# Designing an antibody Fv against a Fur family transcriptional regulator from Saccharothrix

Target sequence: MLQHTFGGVNGPRSRAQRDVVLRVLADLPGPSTAHAIHHHALDTGVRIGLTTIYRHLASLVRAGTVAAMVDHAGLHLYYLRSGDEHSNTLMCTECGCGVPVNAAVVTHWAMRTAVDHGFSDLSLSIALTGVCSRCRSTEGR

Starting Fv, numbered sequentially along each chain: VH: EVQLVESGGGLVQPGGSLRLSCAASGFTFSDFEMTWVRQAPGKGLEWVSYIVSYSGYAYYADSVKGRFTISRDNSKNTLYLQMNSLRAEDTAVYYCARENESDDVSGTDVWGQGTLVTVSS VL: DIQMTQSPSSLSASVGDRVTITCQASQDIYGMLNWYQQKPGKAPKLLIYDASNLYTGVPSRFSGSGSGTDFTFTISSLQPEDIATYYCQQDGRITVTFGQGTKVEIK

Here is the predicted structure of the unmutated complex.
């Protein structure tokens, strides 16, 4: 019933907006907040609202195209999943640079833990943050 | 009832300044992006400026960029337009408007009655 | 910027007539096209959003259609209260643009 009234989800407007969100995520240097994604989208000249950004992010996360995570400060961040579902990014909290890493061990542990406790539809968020060697030289003052 | 009420219009000389205000009520102001649209006497509608819901991040039509500043105070449910270096072609009715971005609706769905700005020697 | 060319600039019709207004965008706007009604001395009202969706409370005699660059607004049976100027608007770009307007009058 709700999906019956959910017109336009697969329409031309919705597809164009989803493609903008994906393009913005590809352009950003690492995991980003919904506000940063929204700001970047507007800077490309597209008129899109923040509520629409959240809606597309939620849909893309459900589809497995985008991953969500929560950083140490509780901030919700989004990024494109790679073709390797075990890949992750180690991100510097000072400069925002990222290094791709393989998180297969953590992902496999999480899936096994969910099965062992009778859970399905596992949602896993992995936040790998720290201070890169470049920023450590500056911050170590 | 959802309402937007503009104020601050009037007569001003070229080169002068004016600040418009827009009082919002009947909805959660901080959830919505806001816009200013103007209409010169006997003419069509022209978009002026847009501001995001969560900060002062804003965008402007080329015709007003560098002269006009949109701002908002979410604690007062108020939108502002600071207009500097006014020109005769800025003469218009200025509308405050709300942008609707809900799942089911798009477009500019709530408008104020407008406030007239006249720039004349 | 996306230019919106609206046609005709004015029209006169009798009560009960079918009225058609067209709007052409200078490039594909993916159905991101809205229609507004403005009565003399009043603010605009949203009638149609996303080319064809009727806004809440708008009478069913109003409709919209089109895709790509070509859009049509129709009043199936003109009523006296429909005297107004009608504007199309694209809202797919941050620089929002309106058509020039169509003034509708009763004969």

All structures and binding effects here are computed estimates, not measurements.

## Round 1

With VL D50Q/V96W in place, the target is predicted to be engaged less well than by the incumbent, the starting design. In CDR-L2, Q50 trades a salt bridge to target R13 for a hydrogen bond. In CDR-L3, W96 rests against target R47, which valine only grazes.

VH E33 and VL D91 gain salt bridges to target R47, but VH E33 and VL Y30 lose hydrogen bonds to the target backbone. The rearrangement may cost more than it returns, and neither replacement is kept.

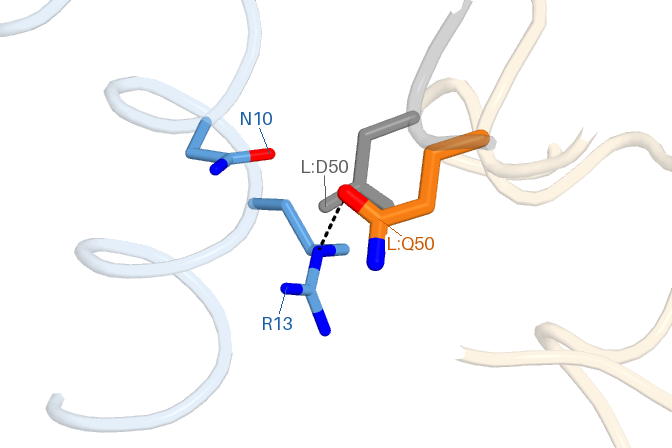
VL D50Q near target N10 and R13, with the old side chain gray, the new one orange and target residues blue. The close-ups each come from a single predicted structure, whose polar contacts are dashed; the discussion ignores those that don't recur across predictions.

## Round 2

Against the incumbent, the VH E101Q/D104A variant loses heavily on predicted affinity. In the incumbent's CDR-H3, E101 lies against target G49 and hydrogen-bonds to target T52, while D104 only brushes target T5. The variant has no reliable modelled placement. Both replacements remove negative charge, which plausibly matters against an arginine-rich surface.

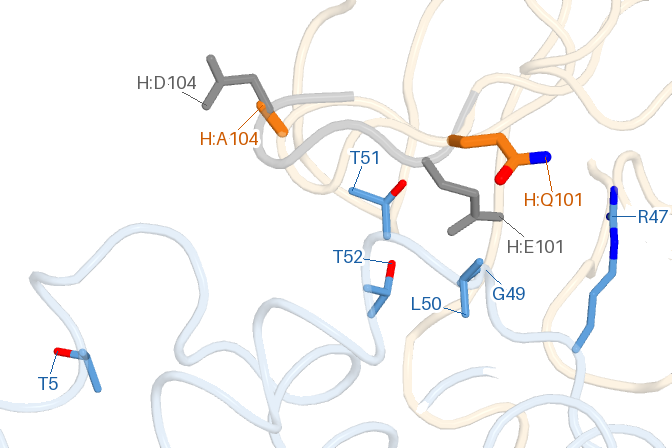
VH E101Q/D104A near target T5, R47 and G49 to T52.

## Round 3

The predicted effect of VH E101D with VL Y30H on binding is favorable. The shorter D101 keeps the contacts with target G49 and T52, adds one with T51, and hydrogen-bonds to the backbone of L50, T51 and T52. These target residues begin a helix, where exposed backbone NH groups welcome a carboxylate.

In CDR-L1, H30 reproduces the tyrosine's contacts with target P12 and A16 and its backbone bond to R13. The contacts thus point to D101, although it is not tested alone. This variant becomes the incumbent.

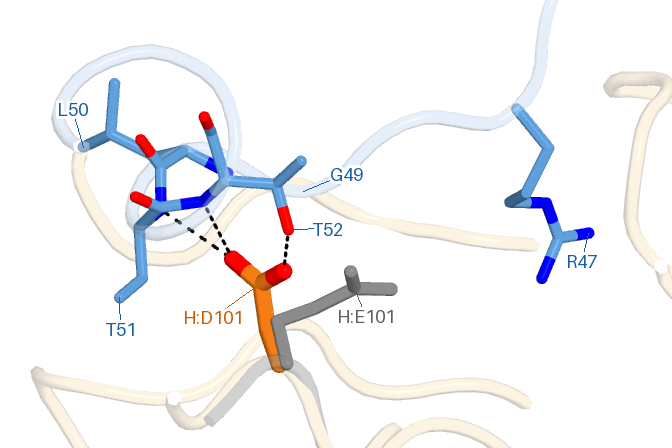
VH E101D near target R47 and G49 to T52.

## Round 4

VH Y50F/Y54M/Y59L with VL R93Y appears highly detrimental to predicted binding. The incumbent's CDR-H2 tyrosines cover a broad patch of the target. Y50 touches L42 and R47. Y54 nestles among H35, H38, H39 and L50, hydrogen-bonding to H38 and H39. Y59 meets L42 and bonds to D43. VL R93 bonds to the backbone of target G45.

The variant cannot be positioned with confidence. Removing so many hydrogen-bonding groups is a plausible cause, but no single replacement can be blamed.

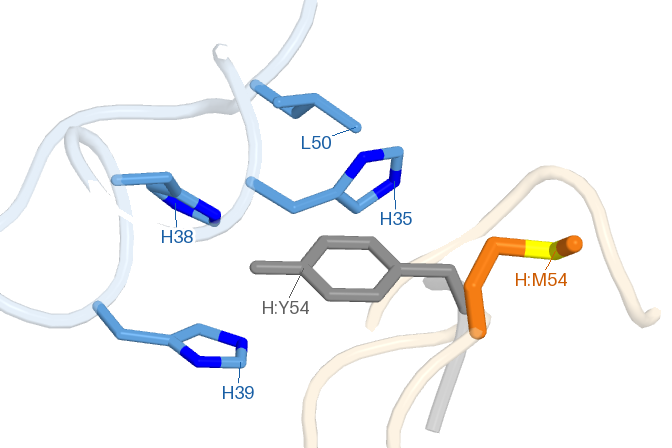
VH Y54M near target H35, H38, H39 and L50.

## Round 5

After VH E33K/S106P, the binder is predicted to bind far more loosely. E33, in CDR-H1, accepts a hydrogen bond from the backbone of target L50, and S106, in CDR-H3, skims target R13. No dependable complex emerges for the variant. Lysine cannot accept that bond and brings positive charge near target R47, while proline may distort CDR-H3.

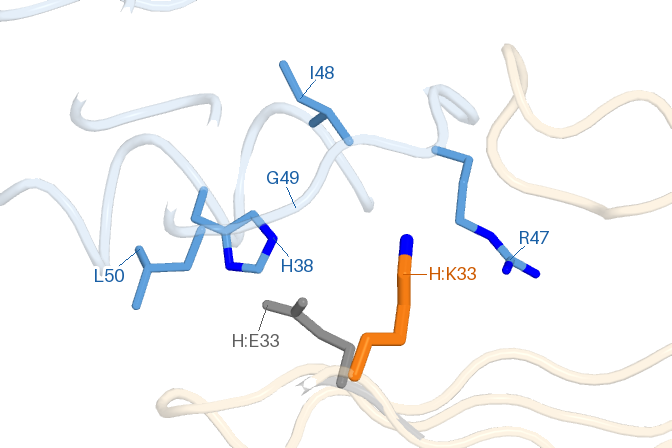
VH E33K laid onto the incumbent's pose, near target H38 and R47 to L50.

## Round 6

With VH D101H and VL R93S in place, the target is predicted to be engaged much less well than by the incumbent. The replacements remove the carboxylate at target L50 to T52 and the arginine that reaches target G45, and the variant's placement is uncertain. Together with round 2, this suggests that VH 101 needs an acid, although both rounds also change another position.

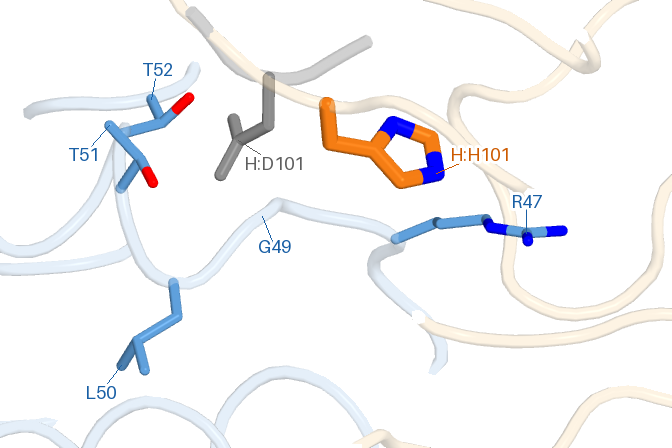
VH D101H near target R47 and G49 to T52.

## Round 7

Against the incumbent, the variant combining VH Y54D/D104V and VL D50K/I94Y loses by a wide margin on predicted affinity. VH D104 has no lasting contact here, but the other positions do. VH Y54D removes the ring from the target's histidine cluster, and VL D50K puts a like charge opposite target R13. VL I94Y adds bulk where the CDR-L3 backbone bonds to target G45 and R47. Any of these could explain why no credible binding mode is found.

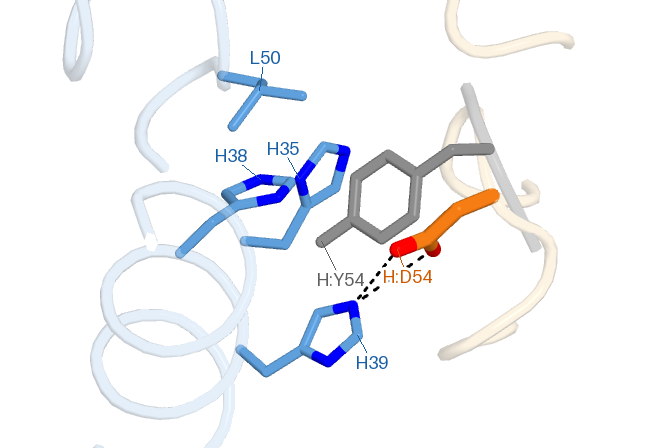
VH Y54D near target H35, H38, H39 and L50.

## Round 8

The predicted effect of VH E99D with VL M32S on binding is detrimental. In CDR-H3, D99 retains the salt bridge to target R47, and in CDR-L1, S32 still touches target R13. The losses lie elsewhere: VH E33, Y50 and Y57 give up their links to target L50, L42 and D43, respectively. The shorter acid may hold its salt bridge only by shifting VH, although the serine could also contribute.

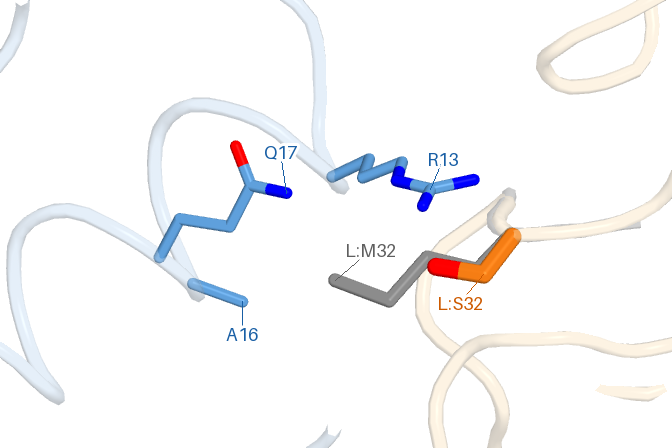
VL M32S near target R13, A16 and Q17.

## Round 9

VL D91P/I94L appears strongly detrimental to predicted binding. In the incumbent, D91 forms a salt bridge with target R13, and I94 lies along the target loop, making backbone bonds to G45 and R47. The variant's position is unresolved. Proline removes the charge and constrains CDR-L3, making it the likelier culprit, but leucine's different branching may also matter.

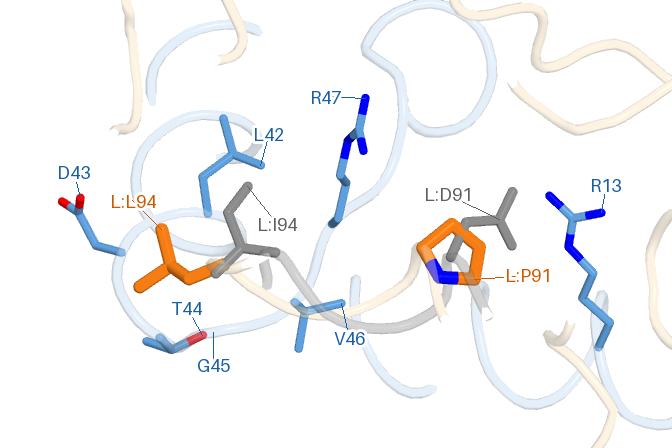
VL D91P/I94L near target R13 and L42 to R47.

## Round 10

After VL M32A/G92L, the binder is predicted to bind more tightly. A32 still touches target R13, and L92 preserves the glycine's backbone bond to target R47. Nearby, VL D91 gains a backbone hydrogen bond to target R13 and VL R93 settles against target G45, while VL D50 loses close packing with R13 but keeps its salt bridge.

The light-chain loops may simply seat better. Small size at VL 32 is not a sufficient explanation, since serine is part of the losing pair in round 8. Both replacements pass into the new incumbent.

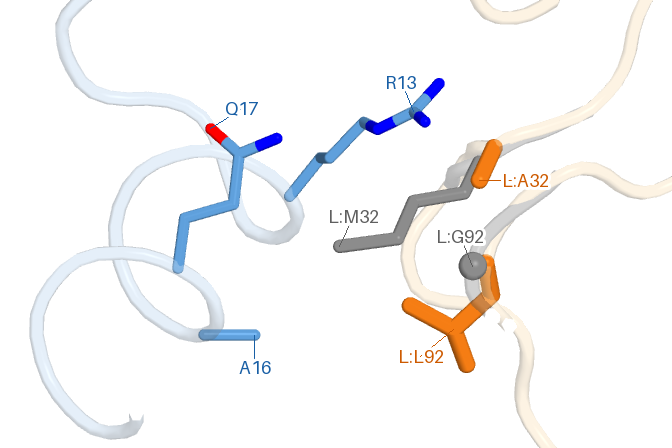
VL M32A/G92L near target R13, A16 and Q17.

## Round 11

With VH Y50M/Y54E and VL A32L/R93Y in place, predicted engagement of the target is far poorer than with the incumbent. VH M50 loses steady contact with the target, and VH E54 offers only a hydrogen bond to target H35 in place of the ring's broad coverage. VL L32 still meets target R13, while VL Y93 exchanges the bond to target G45 for contact with V46.

VH E33 and D101 also lose their bonds to the backbone of target L50, despite small gains elsewhere. The CDR-H2 rings may therefore help position their neighbors.

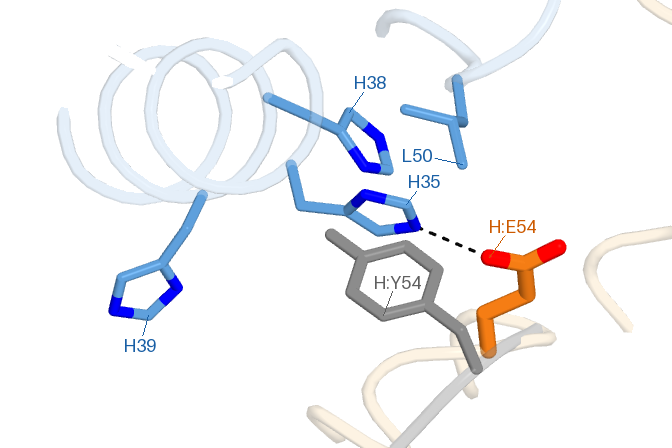
VH Y54E near target H35, H38, H39 and L50.

## Round 12

Against the incumbent, the variant with VH Y59L and VL D50T roughly ties on predicted affinity. L59 keeps contact with target L42 but loses the hydrogen bond to D43. T50 gives up the salt bridge and instead lies against target G7 and R13. VH Y57 may compensate by touching target L42 and bonding to the backbone of H39.

Neither lost interaction seems essential, so Y59L alone is unlikely to explain round 4. The incumbent stays.

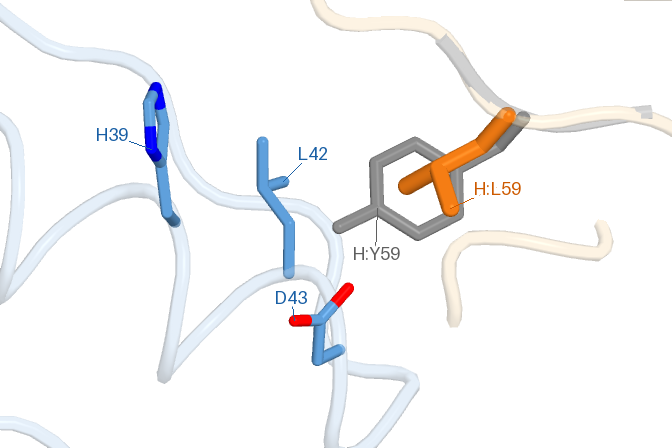
VH Y59L near target H39, L42 and D43.

## Round 13

The predicted effect of VH S55D/Y59W/S106D with VL I94V on binding is favorable. Both serines make only glancing contact, whereas D55 hydrogen-bonds to target H39 and D106 forms a salt bridge with target R13. W59 covers target L42 without bonding to D43. The smaller V94 keeps its backbone bonds and now touches target L42 and V46 as well as G45.

These gains apparently outweigh the losses, which include the bond from VH D101 to target L50 and some packing around target R47. Individual contributions cannot be separated, and the whole set enters the incumbent.

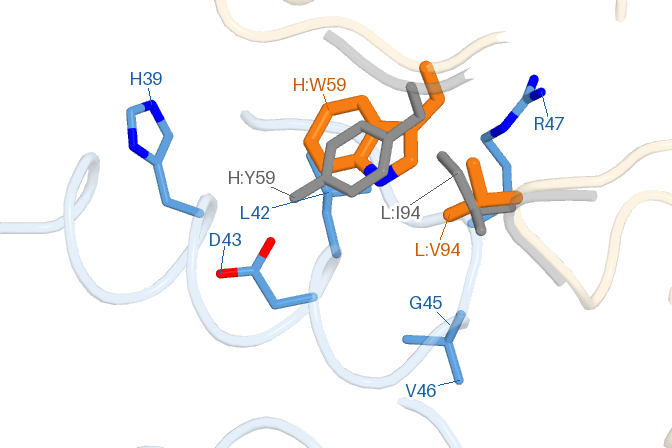
VL I94V and VH Y59W near target H39, L42, D43 and G45 to R47.

## Round 14

VH F32L with VL V94P appears severely detrimental to predicted binding. F32 makes no stable target contact, though it may support CDR-H1. V94 bonds to target G45 and R47 through its backbone, and proline has no backbone NH to donate. This could explain why the variant yields no trustworthy complex.

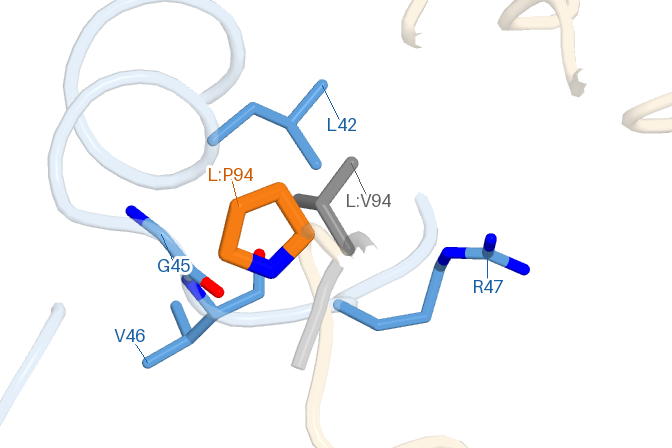
VL V94P laid onto the incumbent's pose, near target L42 and G45 to R47.

## The final design

The best design comes from round 13 and carries VH S55D/Y59W/E101D/S106D and VL Y30H/M32A/G92L/I94V. Its interface is modelled with confidence, and its predicted binding is far better than that of the starting design.

Final sequence: VH: EVQLVESGGGLVQPGGSLRLSCAASGFTFSDFEMTWVRQAPGKGLEWVSYIVSYDGYAWYADSVKGRFTISRDNSKNTLYLQMNSLRAEDTAVYYCARENDSDDVDGTDVWGQGTLVTVSS VL: DIQMTQSPSSLSASVGDRVTITCQASQDIHGALNWYQQKPGKAPKLLIYDASNLYTGVPSRFSGSGSGTDFTFTISSLQPEDIATYYCQQDLRVTVTFGQGTKVEIK

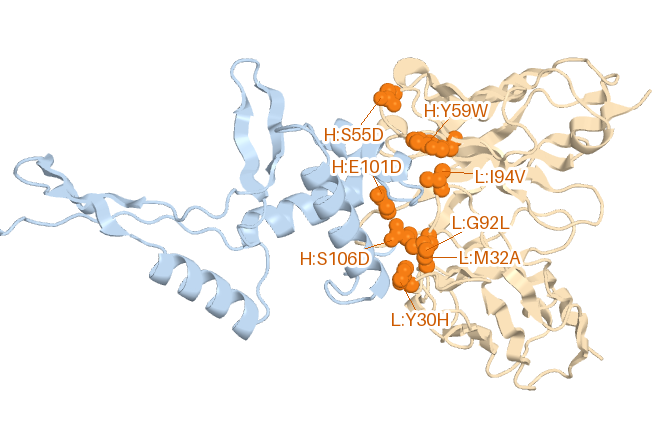
The final complex, with the target pale blue, the binder pale orange and side chains that differ from the start as orange spheres.

## What the target wants

The predictions favor acids facing the target's arginines: VH D106 and VL D91 at R13, VH E99 at R47, and VH D104 at R55. VL D50 also pairs with R13 but seems more negotiable. At the helix beginning with target L50, they favor a short carboxylate at VH 101, supported by VH E33.

Along the target helix from H35 to D43, they favor tyrosines at VH 50, 54 and 57 and a hydrophobic side chain at VH 59, with VH D55 bonding to H39. The target's G45 to R47 loop is held largely through the backbone of VL 92 and 94, with a compact valine at 94 and arginine retained at 93.

The changes to avoid are positive charge near the target's arginines, loss of the acid at VH 101 or the ring at VH 54, and proline in the contacting loops. Because replacements are always tested in combination, these preferences remain inferences.